Q: What is the target, and how does the starting design sit on it? Here are the sequences.

Bacterial sulfur carrier protein ThiS: MNVTVNGTTRQLPGATSIADLLKELGVSSEGTAVALNGAVVPRKEHGTTMLAAEDVVEVIRAVAGG

Starting nanobody: QVQLVESGGGLVQPGGSLRLSCAASGFTFSSYYMTWVRQAPGKGPEWIAVILTNGLVIRTDSTKGRFTISRDNAKNTLYLQMTSLKPEDTALYYCAKHDVINGVSEIGYRGPGTQVTVSS

Backbone model:
């Protein structure tokens, strides 16, 4: 299925959770903020929130790096 | 070239309010997520809040809702409204532009910051 992640389309397997997406991106739920279709997804819900085709996901490192 | 210039800091008493501004230039401001970060003396930097291009805000729980991030895309300016200020809010406050690196939005360029000092 195709989803948009931070403005870029990615092809993901069916039955992909937000936590699965974060693992693919190489980041943990800790220190990462996620919005799905304009709504914040709390960290505790990353593992149970499933992505669907054409979802828009924002993945944001909420740490003061850099 | 990217520039971020913060202003609006200063000395304020506990319980007071300040509005910080961050003037941006050198990039298409409306196309980037923007963040406020603070760094207290002797401590590491602390992320405060991010505002997305569609206006969605994600913020730290540590300020307990006392700080509000906003943006004015027509003026290329990011704001931080701070209320009910406490001595522990004393820090250098700076804004930062996000960049997408390997599919993740991360803090990139930062401004030099504006000092906020909360003291009785």
């Amino acid at each position: 299925m195709n989803v948009t992640v931070n403005g870029t389309t990615r092809q993901l397997p069916g039955a992909t959770s937000i936590a699965d997406l974060l693992k693919e991106l190489g980041v943990s739920s800790e220190g990462t903020a996620v919005a799905l279709n304009g709504a914040v997804v709390p960290r505790k819900e990353h593992g149970t929130t499933m992505l669907a085709a054409e979802d828009v996901v924002e993945v944001i490192r909420a740490v003061a790096g850099g | 070239q990217v520039q971020l210039v913060e202003s609006g800091g200063g000395l304020v008493q506990p319980g007071g309010s300040l509005r910080l501004s961050c003037a941006a230039s050198g990039f298409t401001f409306s196309s980037y997520y923007m963040t406020w970060v603070r760094q207290a003396p002797g401590k590491g930097p602390e992320w405060i809040a991010v505002i997305l291009t569609n206006g969605l805000v994600i913020r730290t729980d540590s300020t307990k809702g006392r700080f509000t991030i906003s943006r004015d895309n027509a003026k290329n300016t990011l704001y931080l409204q701070m209320t009910s200020l406490k001595p522990e809010d004393t820090a250098l406050y700076y804004c930062a532009k996000h960049d997408v690196i390997n599919g993740v939005s991360e803090i990139g360029y930062r401004g030099p910051g504006t000092q906020v000092t909360v003291s009785s």

A: Every structure and outcome here is computed, with no affinity measured. Numbering runs sequentially along each chain, without an antibody scheme.

In the nanobody's CDR3, Ser105 pairs backbone to backbone with ThiS strand residues Val59 and Arg61. Binder Tyr33, Val50 and Leu52 gather around Ile60 on that strand, while framework residues Val37, Pro45 and Trp47 meet the target's tail, Ala62 through Ala64. Each round mutates the best design so far, called the parent.

Q: What does Leu52 to Arg do in CDR2?

A: Predicted affinity is much lower. Leucine lies against target Glu58 and Ile60, and with arginine no reliable pose emerges. Arginine could in principle pair with the glutamate, but its long, charged side chain probably fits poorly beside Ile60.

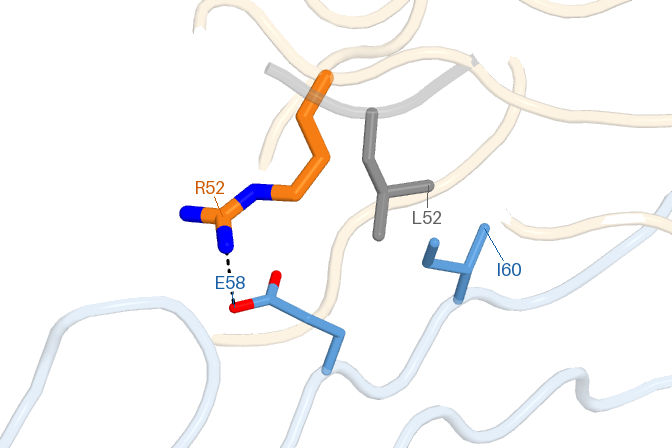
Leu52 to Arg, with the old side chain gray, the new one orange, and target Glu58 and Ile60 blue. Each close-up shows one of several predicted models, with close polar atoms joined by dashes; the text goes by what most predictions agree on, which may be fewer bonds.

Q: And Leu52 to Ile?

A: Predicted affinity is about unchanged, so the parent stays. Isoleucine keeps the contact with target Glu58 but loses Ile60, suggesting some tolerance for a similarly sized hydrophobic residue.

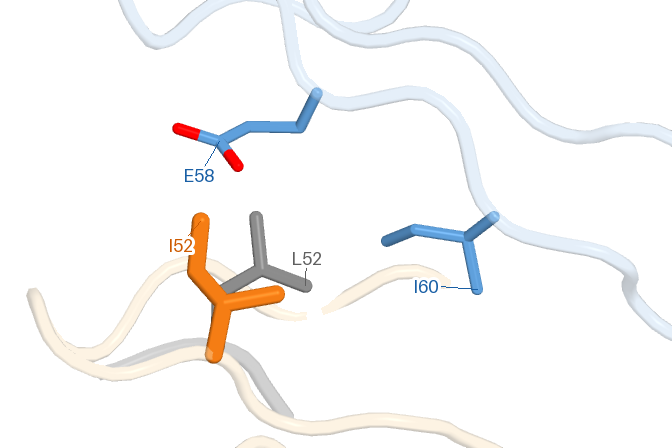
Leu52 to Ile beside target Glu58 and Ile60.

Q: What about Leu56 to Val in CDR2 with Ser105 to Arg in CDR3?

A: The pair lowers predicted affinity and leaves the placement uncertain. In the parent, Leu56 touches target Gly38 and Val40, and Ser105 rests against Ile60. Valine may fall short, or arginine may crowd the paired backbones.

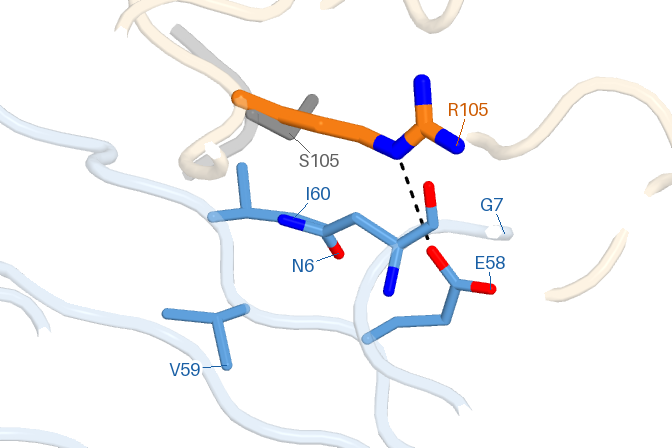
Ser105 to Arg near target Asn6, Val59 and Ile60.

Q: How do Val50 to Tyr in CDR2 and Asn102 to Leu in CDR3 fare?

A: Predicted affinity falls sharply, and the complex cannot be modelled confidently. The parent's Val50 contacts target Ile60, whereas Asn102 only grazes Leu25. A tyrosine ring may be too large there, though either mutation could be responsible.

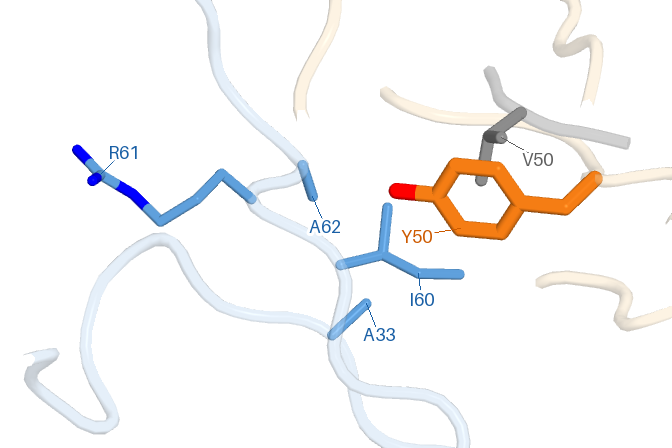
Val50 to Tyr among target Ala33, Ile60, Arg61 and Ala62.

Q: What follows from Ile58 to Val in CDR2 and Val104 to Ala in CDR3?

A: Lower predicted affinity, without a dependable pose. Binder Ile58 covers target Ala33 and Val40, and Val104 nestles among Leu25, Val59 and Arg61. Both mutations remove carbon, plausibly leaving these patches less well filled.

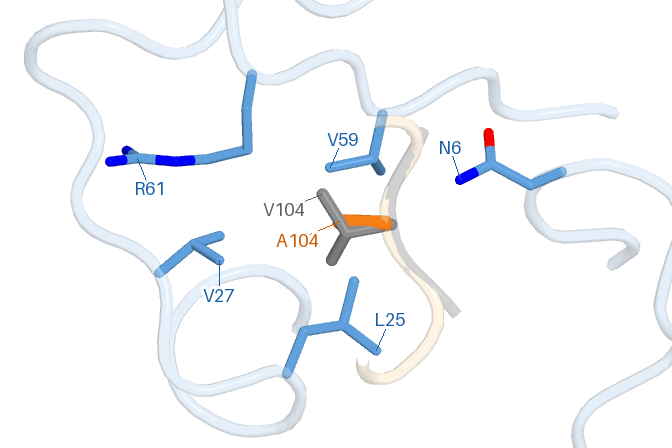
Val104 to Ala facing target Leu25, Val59 and Arg61.

Q: And Val104 to Tyr with Ile107 to Thr, both in CDR3?

A: Here too predicted affinity is lower. Tyrosine may overfill valine's niche, while threonine puts a polar group where isoleucine brushes target Val63 and Ala64. The new arrangement is too uncertain to tell.

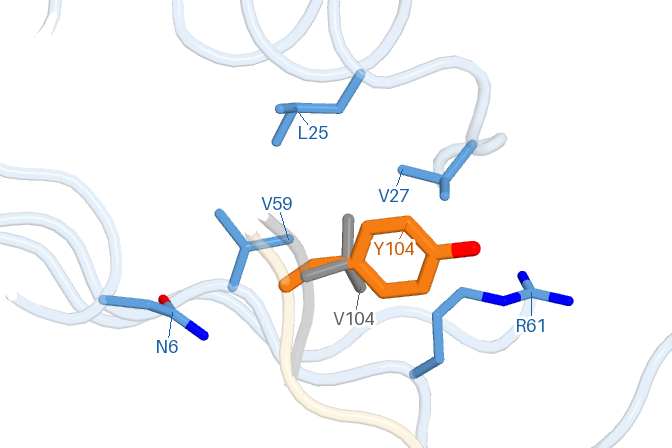
Val104 to Tyr near target Leu25, Val27, Val59 and Arg61.

Q: What happens with His98 to Tyr and Gly103 to Gln, also in CDR3?

A: Predicted affinity is higher, and both mutations enter the parent. His98 only skims target Ile60 and Arg61, but tyrosine presses against Ile60 and hydrogen bonds to the Arg61 backbone. Gln103 retains glycine's backbone hydrogen bond to target Asn6. It also lies against Val5 and Thr8, hydrogen bonding to their backbones and to Arg10, as suits an amide that can both donate and accept. Binder Val104 gains contact with target Val27 too. Either mutation, or both, could supply the gain.

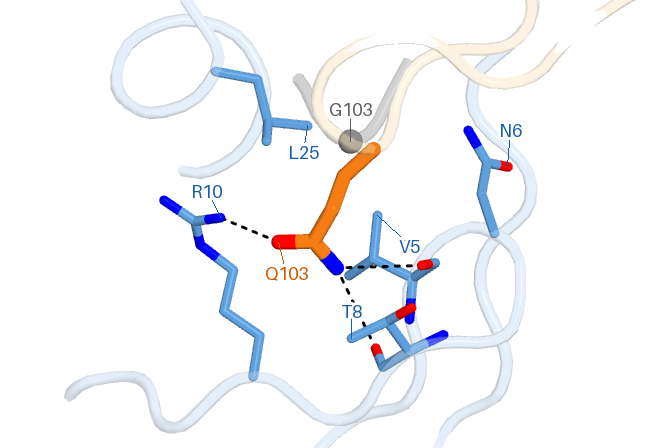
Gly103 to Gln with target Val5, Asn6, Thr8 and Arg10.

Q: On that parent, what do Leu52 to Ile and Tyr98 to Thr do?

A: They make predicted affinity far lower. Thr98 has no lasting target contact, and Ile52 touches Glu58 but not Ile60. The nanobody shifts: its Trp47 picks up target Ala33 and Ile60, while its Tyr33 leaves Ile60 and its Val37 leaves Ala64. Since Ile52 alone makes little difference in the earlier round, losing tyrosine's reach is the likelier cause.

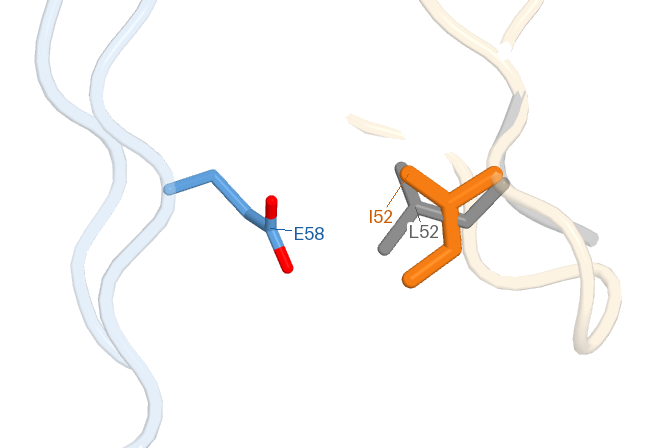
Leu52 to Ile by target Glu58, with the old binder overlaid on the new pose.

Q: How about Ser105 to Tyr and Glu106 to Tyr in CDR3?

A: Predicted affinity comes out lower. Tyr105 keeps the backbone pairing and the contact with target Ile60, and adds Asn6. Tyr106 leans on target Arg61, as glutamate does. These contacts do not explain the drop, although removing a negative charge beside arginine might contribute.

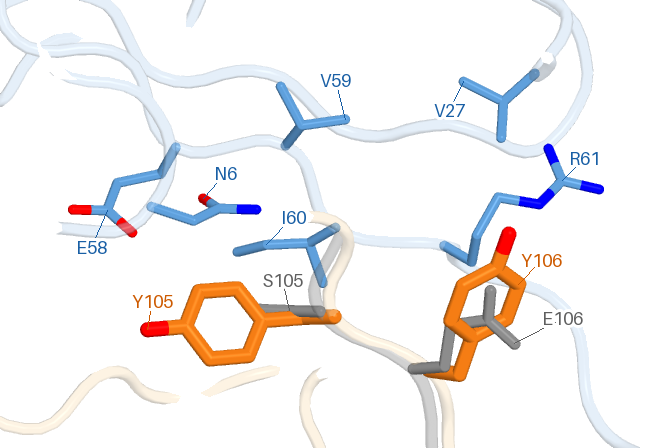
Ser105 to Tyr and Glu106 to Tyr near target Asn6, Ile60 and Arg61.

Q: And Ile58 to Tyr with Ser105 to Ile?

A: This round gives much lower predicted affinity and no trustworthy pose. Tyrosine brings a hydroxyl toward nonpolar target Ala33 and Val40, and branched isoleucine may hinder the pairing that serine makes. Their effects cannot be separated.

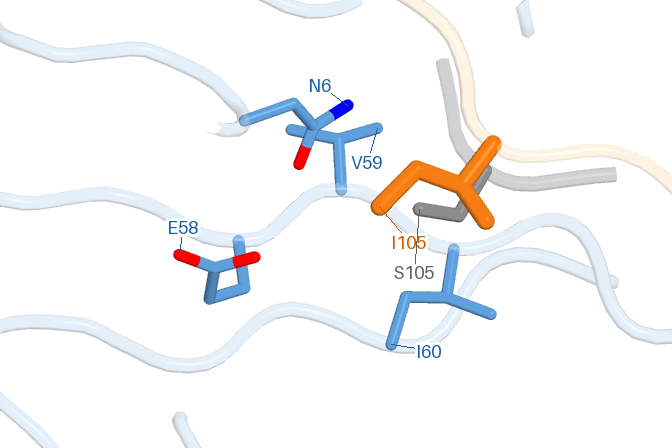
Ser105 to Ile beside target Asn6, Glu58, Val59 and Ile60.

Q: What about Tyr32 to His in CDR1 with Ile58 to Phe?

A: Predicted affinity rises, and both are carried forward. Phe58 keeps target Ala33 and Val40 and adds Val34 and Ala35, although binder Val50 loses Ile60. A flat hydrophobic ring plausibly suits this patch of small side chains. Neither residue at binder position 32 contacts ThiS steadily, but an indirect contribution remains possible.

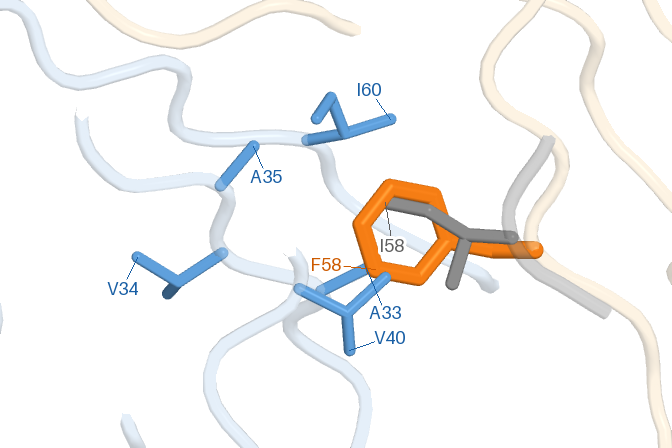
Ile58 to Phe against target Ala33, Val34, Ala35 and Val40.

Q: What does Tyr33 to His do in CDR1?

A: It yields higher predicted affinity and joins the parent. Histidine preserves the hydrogen bond to target Glu58 and gives up Ile60, which binder Val50 touches again. The smaller polar ring may fit more easily, though the contacts alone do not settle why.

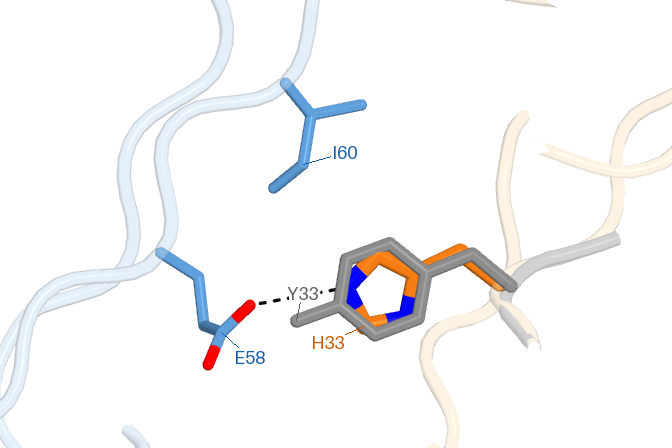
Tyr33 to His beside target Glu58 and Ile60.

Q: And Val100 to Thr with Gln103 to Gly in CDR3?

A: Predicted affinity is lower than the parent's. Thr100 scarcely reaches target Asn6, where valine makes steady contact. Gly103 keeps its backbone bond to Asn6 but loses Val5, Thr8 and Arg10. Binder His33 also replaces Val50 against Ile60. Reduced contact with the target's N-terminal region probably explains the decline.

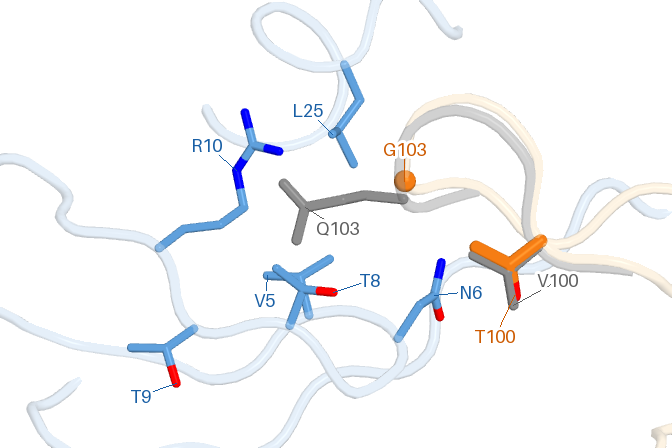
Gln103 to Gly and Val100 to Thr near target Val5, Asn6, Thr8 and Arg10.

Q: How do Leu52 to Ile and Gln103 to Leu compare with the parent?

A: Their predicted affinity is lower. Ile52 now keeps target Ile60 and loses Glu58. Leu103 retains the backbone bond to Asn6 and touches Thr8, Arg10 and Leu25, but its side chain cannot hydrogen bond. That loss seems the likelier cause, despite new contacts from binder His33 to Ile60 and Ile107 to Ala64.

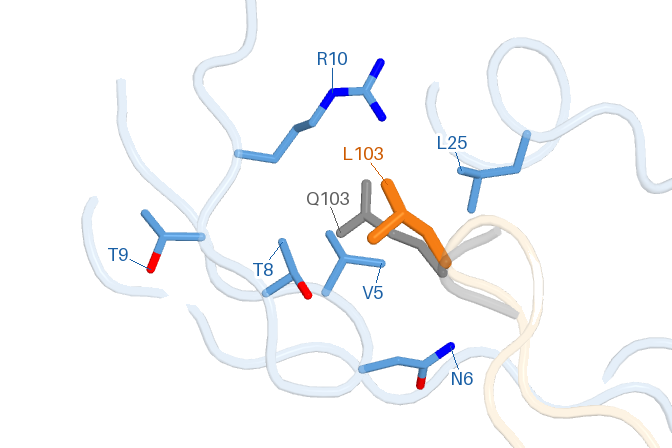
Gln103 to Leu among target Asn6, Thr8, Arg10 and Leu25.

Q: What comes of Asn54 to Pro in CDR2 with Tyr98 to Val?

A: Much lower predicted affinity, with the pose unresolved. Valine lacks the reach and hydroxyl that tyrosine offers target Ile60 and Arg61. Asn54 hardly meets target Gly38, but proline could distort CDR2.

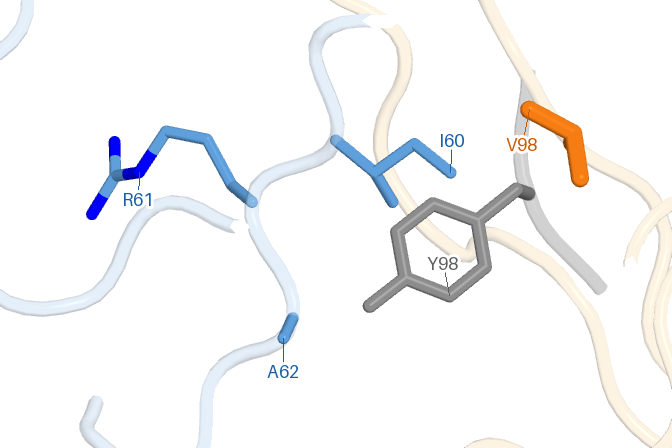
Tyr98 to Val near target Ile60, Arg61 and Ala62.

Q: And Phe58 to Ile with Ser105 to Met?

A: Predicted affinity drops steeply. Ile58 keeps target Ala33 and Val40 but loses Val34 and Ala35. Met105 preserves serine's contacts and adds target Asn6. Among other rearrangements, binder Trp47, Val50 and Val100 lose Val63, Ile60 and Asn6, respectively. Both the missing ring and methionine's bulk may matter.

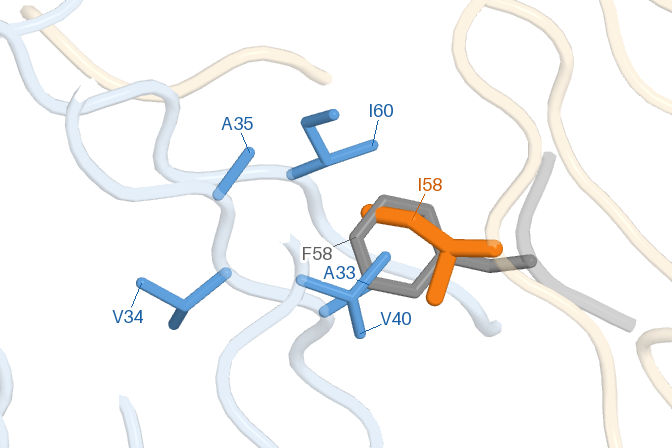
Phe58 to Ile facing target Ala33, Val34, Ala35 and Val40.

Q: Which design is best overall?

A: The one carrying His32, His33, Phe58, Tyr98 and Gln103. Its predicted affinity is much higher than the starting design's, and its interface is modelled confidently.

Final nanobody: QVQLVESGGGLVQPGGSLRLSCAASGFTFSSHHMTWVRQAPGKGPEWIAVILTNGLVFRTDSTKGRFTISRDNAKNTLYLQMTSLKPEDTALYYCAKYDVINQVSEIGYRGPGTQVTVSS

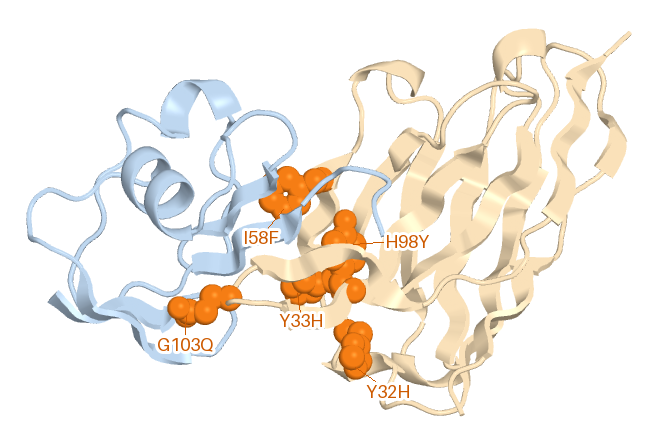
The final complex, with ThiS pale blue, the nanobody pale orange, and side chains that differ from the start as orange spheres.

Q: So what does ThiS want from a binder?

A: The predictions favor backbone pairing with target Val59 and Arg61 through a small Ser105, with binder Val50, Leu52 and Tyr98 surrounding Ile60. They favor compact, hydrophobic Val104 by target Leu25, a Phe58 ring over Ala33 through Ala35, His33 bonding to target Glu58, and a Gln103 amide reaching Val5, Thr8 and Arg10.

They disfavor arginine at binder position 52, bulky replacements at 50, 104 or 105, tyrosine at 58, shorter side chains at 58, 98 or 104, and losing the amide at 103. Most of these preferences come from paired mutations, so each position's share remains an inference.